Reading the interface between a nanobody and a CXXX repeat peptide modification system protein

The starting design is a 120-residue nanobody, modelled against the helical face of a CXXX repeat peptide modification system protein from Eubacteriales (possibly a single domain of it). All structures and binding effects here come from computation, not measurement.

Target: MMNHIKVGKVTVAEKNFMLPIYNRRASLEELILTVSEKVHPDLYGKINNDLASTRIEYDNWWQKMQQKYSWKVNQNGYWIMDFNTCEVMLNEECEQANV

Starting nanobody: DVQLVESGGGLVQAGGSLGLSCAASGTISSKNIMGWYRQAPGKQREMVATSTSGGTTYYADSAKGRFTISRDNAKNTVYLQMNSLKPEDTAVYYCNYFSVGRGIRGRDYWGQGTQVTVSS

The two are predicted to dock like this:
Amino acid sequence: MMNHIKVGKVTVAEKNFMLPIYNRRASLEELILTVSEKVHPDLYGKINNDLASTRIEYDNWWQKMQQKYSWKVNQNGYWIMDFNTCEVMLNEECEQANV
Amino acid sequence: DVQLVESGGGLVQAGGSLGLSCAASGTISSKNIMGWYRQAPGKQREMVATSTSGGTTYYADSAKGRFTISRDNAKNTVYLQMNSLKPEDTAVYYCNYFSVGRGIRGRDYWGQGTQVTVSS
């Protein structure tokens, strides 16, 4: 079971900077799940490389936001953002449900 | 939660070799990607090499031919053998674990980093 804790909000400008990064990461994650690693190892490797670069951009933005807003640390979970409201939540998996 | 235990960093002369190790424990997904990233002072963190749980490896151009990533799935441990080291390989090396968890997107876990220093 997921435990959602609202930690704050970002500005619309900050959200607009992240939105294309988030969308690119989501698309690459879907591709890496659907492309057969055994059948297309070279394509899989290229997708993984692009995903690795995008994940770094993603992490840099979140680190910048944490530095600015001093939200709860994301050690045991991850932040998610509602792109309509710019609200940020810490999403943690419940240990009873996730063992 | 995934915890990563890194080892193997240190000081080595140019042309030398060094091996890194990273063991993952905790809630380990059946499909995951482990790898090594590095960050030199004043530069962005970059991918060095990755290994999927399915056996596919990928190397940055700077690592090809000199570095070898390998993986022991039974131990959830990834290794990086670095040969022919150059001063430009000096960086903090980070282990990364990327899982496709339950939900919409995968999750990243990072090690604390280990310093590799290559002297001329």

Residues are numbered sequentially along each chain, not by an antibody scheme. The binder's CDR3 lies across target R25, E29, L33 and R55, its CDR2 reaches target E37 and the helix around N48, and framework Y37 and W110 meet target I56 and D59. Mutations are always in the binder. Each mutant is built on the current lead and compared with it, beginning with this design.

Binder T52 hydrogen-bonds to target E37 and rests against Y44, binder G54 grazes E37, and binder R102 has no lasting partner. Is predicted binding up, down or flat after T52->L + G54->R + R102->N?

Result: Sharply down. No reliable pose emerges. Leucine cannot supply threonine's hydrogen bond, which may matter, but the three mutations cannot be separated.

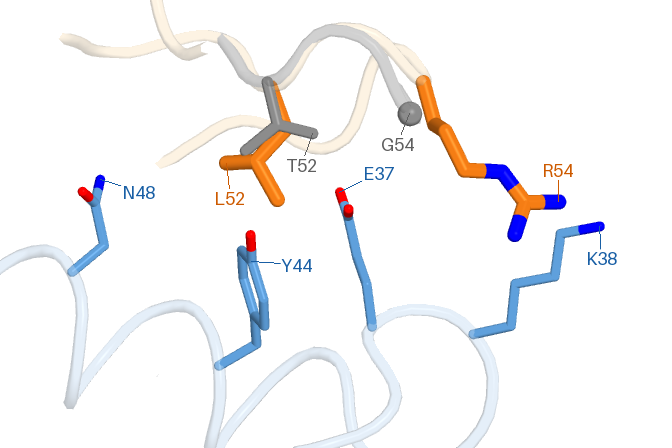
T52->L and G54->R overlaid on the earlier pose near target E37 and Y44, with old side chains gray, new ones orange and target residues blue. Dashes in these pictures mark polar contacts in a single prediction; the text follows the consensus of the predictions, so the two can differ.

Binder T56 hydrogen-bonds to target E37, binder Y58 lies against target G45 and N49, and binder F98 against target E29, L51 and R55. True or false: T56->S + Y58->F + F98->L is predicted to favor binding.

Result: False; it is predicted to disfavor binding. The placement becomes uncertain. Each side chain is trimmed, so lost packing is a plausible cause.

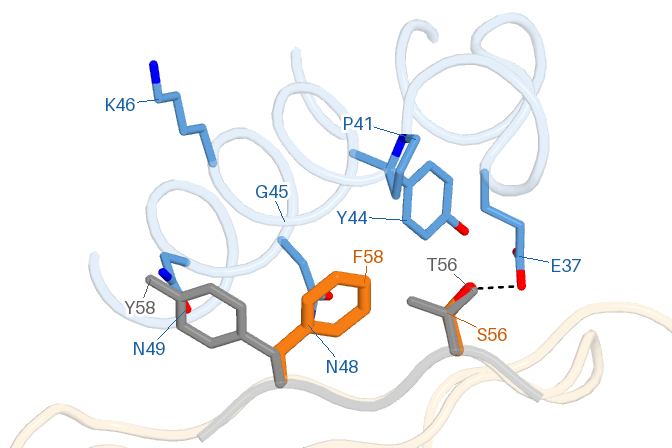
Y58->F and T56->S with target E37, Y44, G45 and N49.

Binder G101, in CDR3, makes no consistent contact. Does G101->K make the binder stick better in the model?

Result: Yes, predicted binding improves, and this mutant becomes the current lead. K101 only brushes target L33, but binder V100 now touches target E29, and binder R105 moves away from the like-charged target R25. Binder T50 loses its hydrogen bond to target N48. Replacing a flexible glycine may help by resettling the loop.

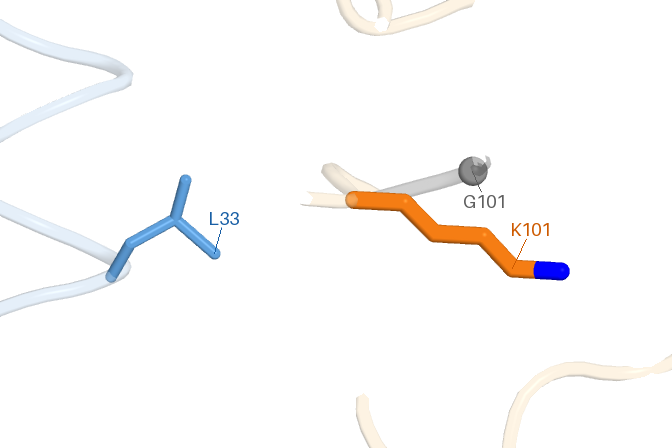
G101->K beside target L33, with the old binder overlaid on the new pose.

Binder I33 touches target N48, binder F98 lies in the middle of the interface, and binder R105 hydrogen-bonds to the target's Y58. Does I33->F + F98->V + R105->Y make the modelled association less stable?

Result: Yes, much less stable, with no dependable pose. Losing the central ring or the arginine could be responsible, as could added bulk at position 33.

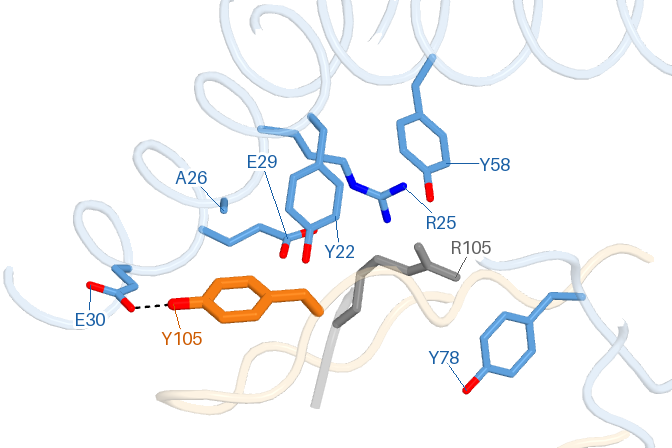
R105->Y among target R25, A26, E29, E30 and Y58.

Binder Y58 rests on target G45 and N49. Which way does predicted binding move with Y58->F alone?

Result: It stays about flat, and the lead is unchanged. F58 still meets target N49, so the hydroxyl seems dispensable. The earlier triple mutant's loss therefore probably involves T56->S, F98->L or the combination.

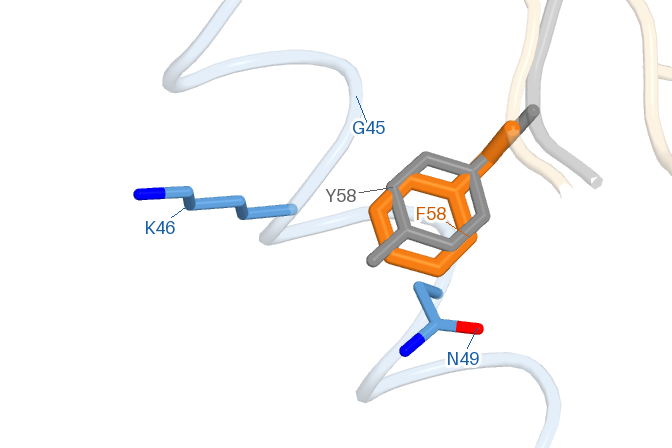
Y58->F beside target G45, K46 and N49.

The backbone of binder G106 hydrogen-bonds to target R25 and E29. True or false: G106->Y would favor binding in the model.

Result: False; predicted binding weakens. The tyrosine leans on R25 and E29 in place of those bonds, the pose shifts, and binder D108 loses its salt bridge to target R25. Glycine probably lets the backbone approach more closely than a bulky residue can.

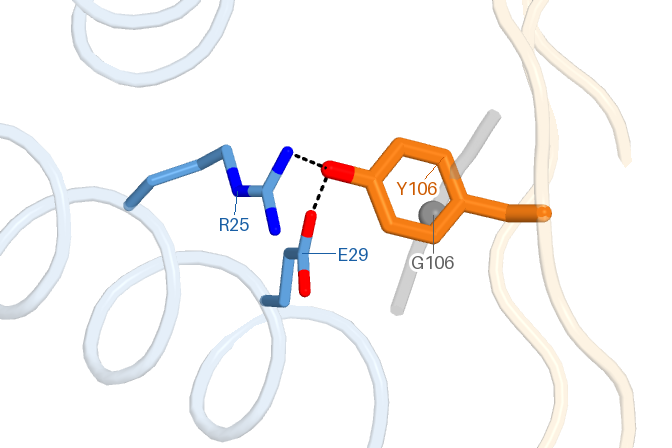
G106->Y with target R25 and E29.

Binder Y58 sits by target G45 and N49, binder V100 touches target E29 and L33, and binder I104 skims E29. Would you expect Y58->N + V100->L + I104->V to make the binder stick better?

Result: Yes, predicted binding improves greatly. These mutations join K101 in the current lead. L100 settles against target I32, while N58 and V104 make only glancing contact. In the framework, Y37 and Q39 gain hydrogen bonds to target R55 and Q63 respectively, though packing elsewhere on target N48 and L51 loosens. Leucine's longer reach may suit the hydrophobic patch, but no single mutation can be credited.

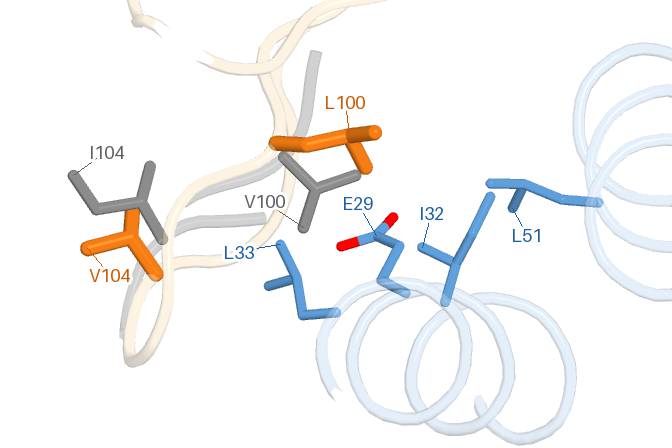
V100->L and I104->V near target E29, I32, L33 and L51.

Binder L100 now rests on target I32. Is the association predicted to be less stable with L100->S?

Result: Yes, less stable. Serine scarcely reaches target E29, I32 or L33, and the new framework hydrogen bonds vanish. A fresh salt bridge from binder R102 to target E30 does not compensate. This patch appears to want a nonpolar side chain.

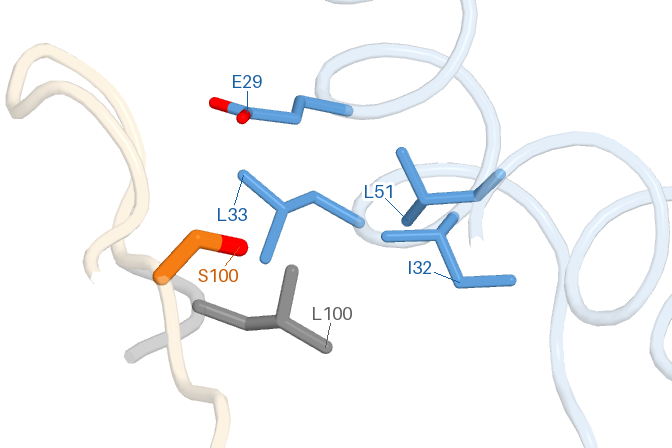
L100->S with target E29, I32 and L33.

Binder N96 hydrogen-bonds to target R55. Up, down or flat for predicted binding after N96->K?

Result: Down. The lysine forms a salt bridge with target D59 but sits close to the positive R55. Binder R45 loses its own bridge to D59, and binder Y37 its bond to R55. The new charge probably displaces more than it adds.

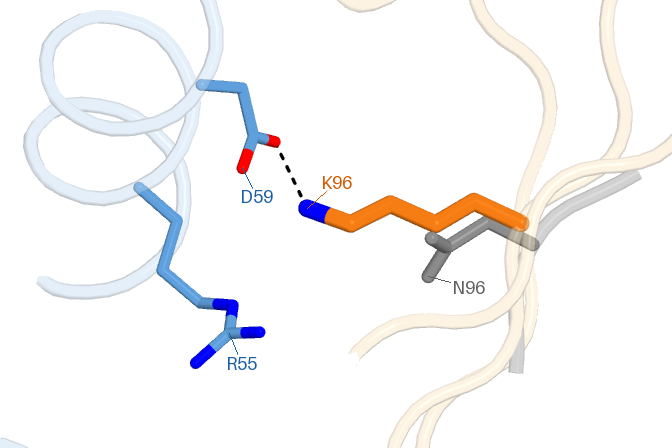
N96->K with target R55 and D59.

Binder D108 forms salt bridges with target R25 and R55. True or false: D108->T is expected to favor binding.

Result: False; predicted binding is essentially unaffected, so the lead keeps D108. Threonine makes only faint contact, and binder R45 trades its salt bridge with target D59 for backbone-mediated hydrogen bonds. The aspartate's bridges may be worth less than they look, perhaps because the acidic D59 is also nearby.

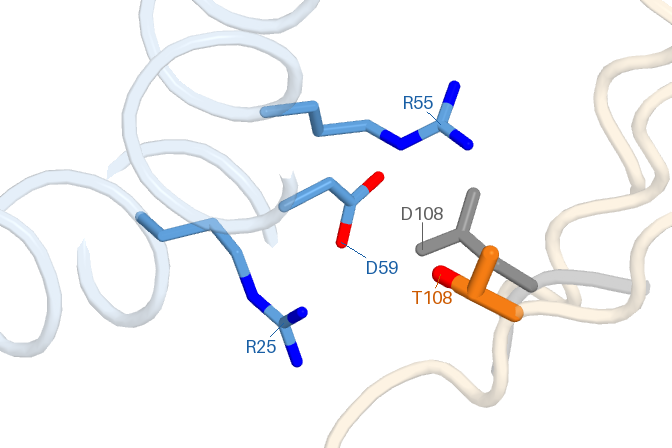
D108->T with target R25, R55 and D59.

Binder I33, in CDR1, lightly touches target N48, L51 and R55. Does I33->S tighten the modelled binding?

Result: No, predicted binding gets worse. Serine grazes only N48, while binder Y37 loses its bond to target R55 and binder G106 its bond to target E29. Despite its slight contacts, isoleucine may support the surrounding interface.

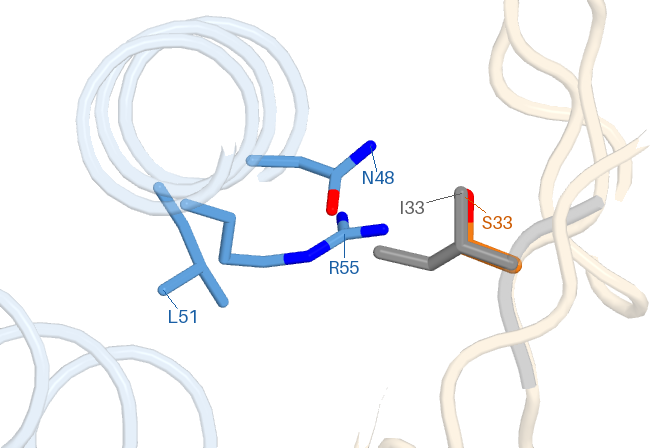
I33->S near target N48, L51 and R55.

Binder L100 contacts target I32. Binder R105 now bonds to the backbone of target A26 and pairs with E29 and E30, and the binder G106 backbone holds target R25 and E29. Does L100->I + R105->H + G106->E destabilize the computed complex?

Result: Yes, severely. I100 still covers target I32 and also L33, but H105 lies against target Y22 without the salt bridges, and E106 loses the backbone bonds. Removing a positive charge and adding a negative one beside target E29 is a likely cause, though neither is isolated.

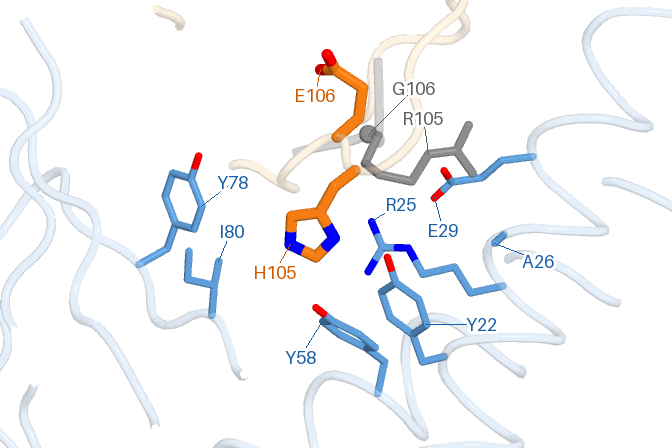
R105->H and G106->E with target Y22, R25, A26 and E29.

Binder I33 skims target L51 and its neighbors, binder F98 presses on target R25, E29 and R55, and binder D108 pairs with those arginines. Where does predicted binding go after I33->D + F98->L + D108->S?

Result: Far down, and no credible pose is found. Since threonine is tolerated at 108, suspicion falls more on the charge at 33 and the missing ring at 98.

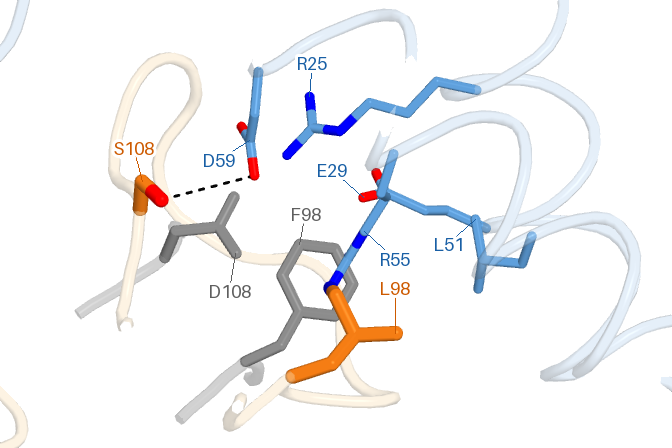
F98->L and D108->S with target R25, E29, L51 and R55.

Binder D108 sits between target R25 and R55. True or false: D108->R would favor binding in the model.

Result: False; it is predicted to disfavor binding strongly, and the pose is unresolved. A long, positive side chain probably repels or crowds the target's arginines. That fits the threonine result, since removing a charge can cost little where reversing it costs a lot.

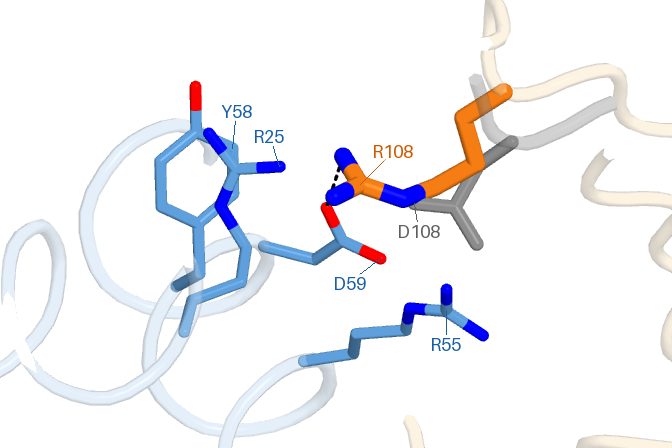
D108->R with target R25, R55, Y58 and D59.

Binder I33 lies near target N48, binder T52 hydrogen-bonds to target E37, and binder N96 to target R55. Is the binder predicted to hold on better with I33->F + T52->S + N96->Q?

Result: No, it is predicted to bind worse. S52 and Q96 keep those bonds, and F33 reaches target I32, Y44 and N48. However, binder L100 loses its contact with I32. The new ring may compete for that surface, although the other mutations could contribute.

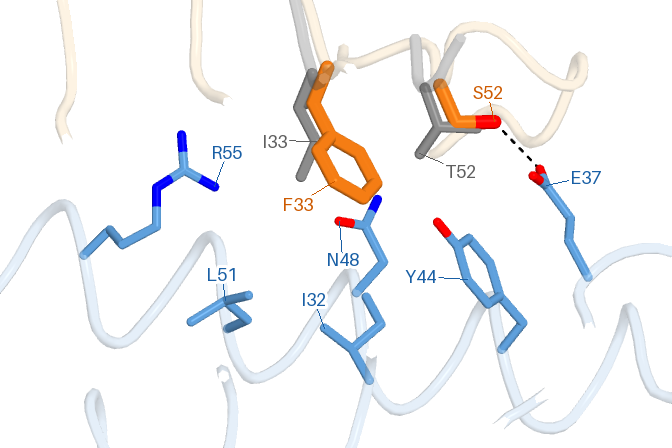
I33->F and T52->S with target I32, E37, Y44 and N48.

Binder L100 covers target I32, and binder D108 pairs with target R25 and R55. Binder R107 bonds to the backbone of target N76, lies on Y78 and pairs with E93. Is the modelled association less stable after L100->T + R107->S + D108->Q?

Result: Yes, far less stable, with no trustworthy pose. Hydrophobic packing and charge pairing are presumably weakened together, so the blame cannot be assigned.

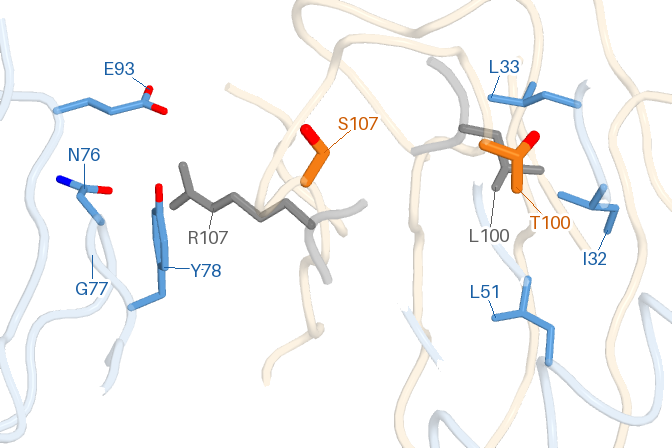
L100->T and R107->S overlaid on the earlier pose near target I32, N76, Y78 and E93.

The best design overall carries Y58->N + V100->L + G101->K + I104->V. It is predicted to bind far better than the start, and its modelled interface is confident.

Final nanobody: DVQLVESGGGLVQAGGSLGLSCAASGTISSKNIMGWYRQAPGKQREMVATSTSGGTTNYADSAKGRFTISRDNAKNTVYLQMNSLKPEDTAVYYCNYFSLKRGVRGRDYWGQGTQVTVSS

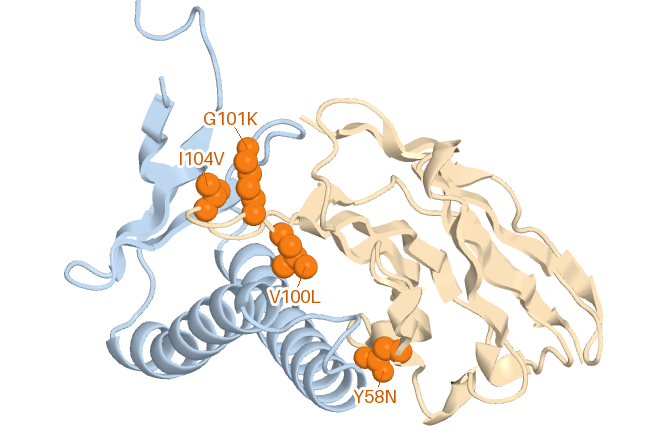
The final complex, with the target pale blue, the binder pale orange and the side chains that differ from the start as orange spheres.

The predictions favor a binder whose CDR3 carries the interface: a hydrophobic residue such as leucine at 100 against target I32, lysine over glycine at 101, and glycine at 106 so the backbone can reach target R25 and E29. They also support keeping F98 at the center, R105 facing target E29 and E30, and R107 facing target Y78 and E93, though these were changed only in combinations. Around target R55, they favor a neutral hydrogen-bonding side chain at binder 96 and aspartate or threonine at 108.

Outside CDR3, the favored design keeps isoleucine at 33, threonines at 52 and 56 for target E37, and framework Y37, Q39 and R45 against target R55, Q63 and D59 respectively. Binder position 58 appears not to need a ring. The predictions argue against positive charge at 96 or 108, bulk at 106, and serine at 33 or 100.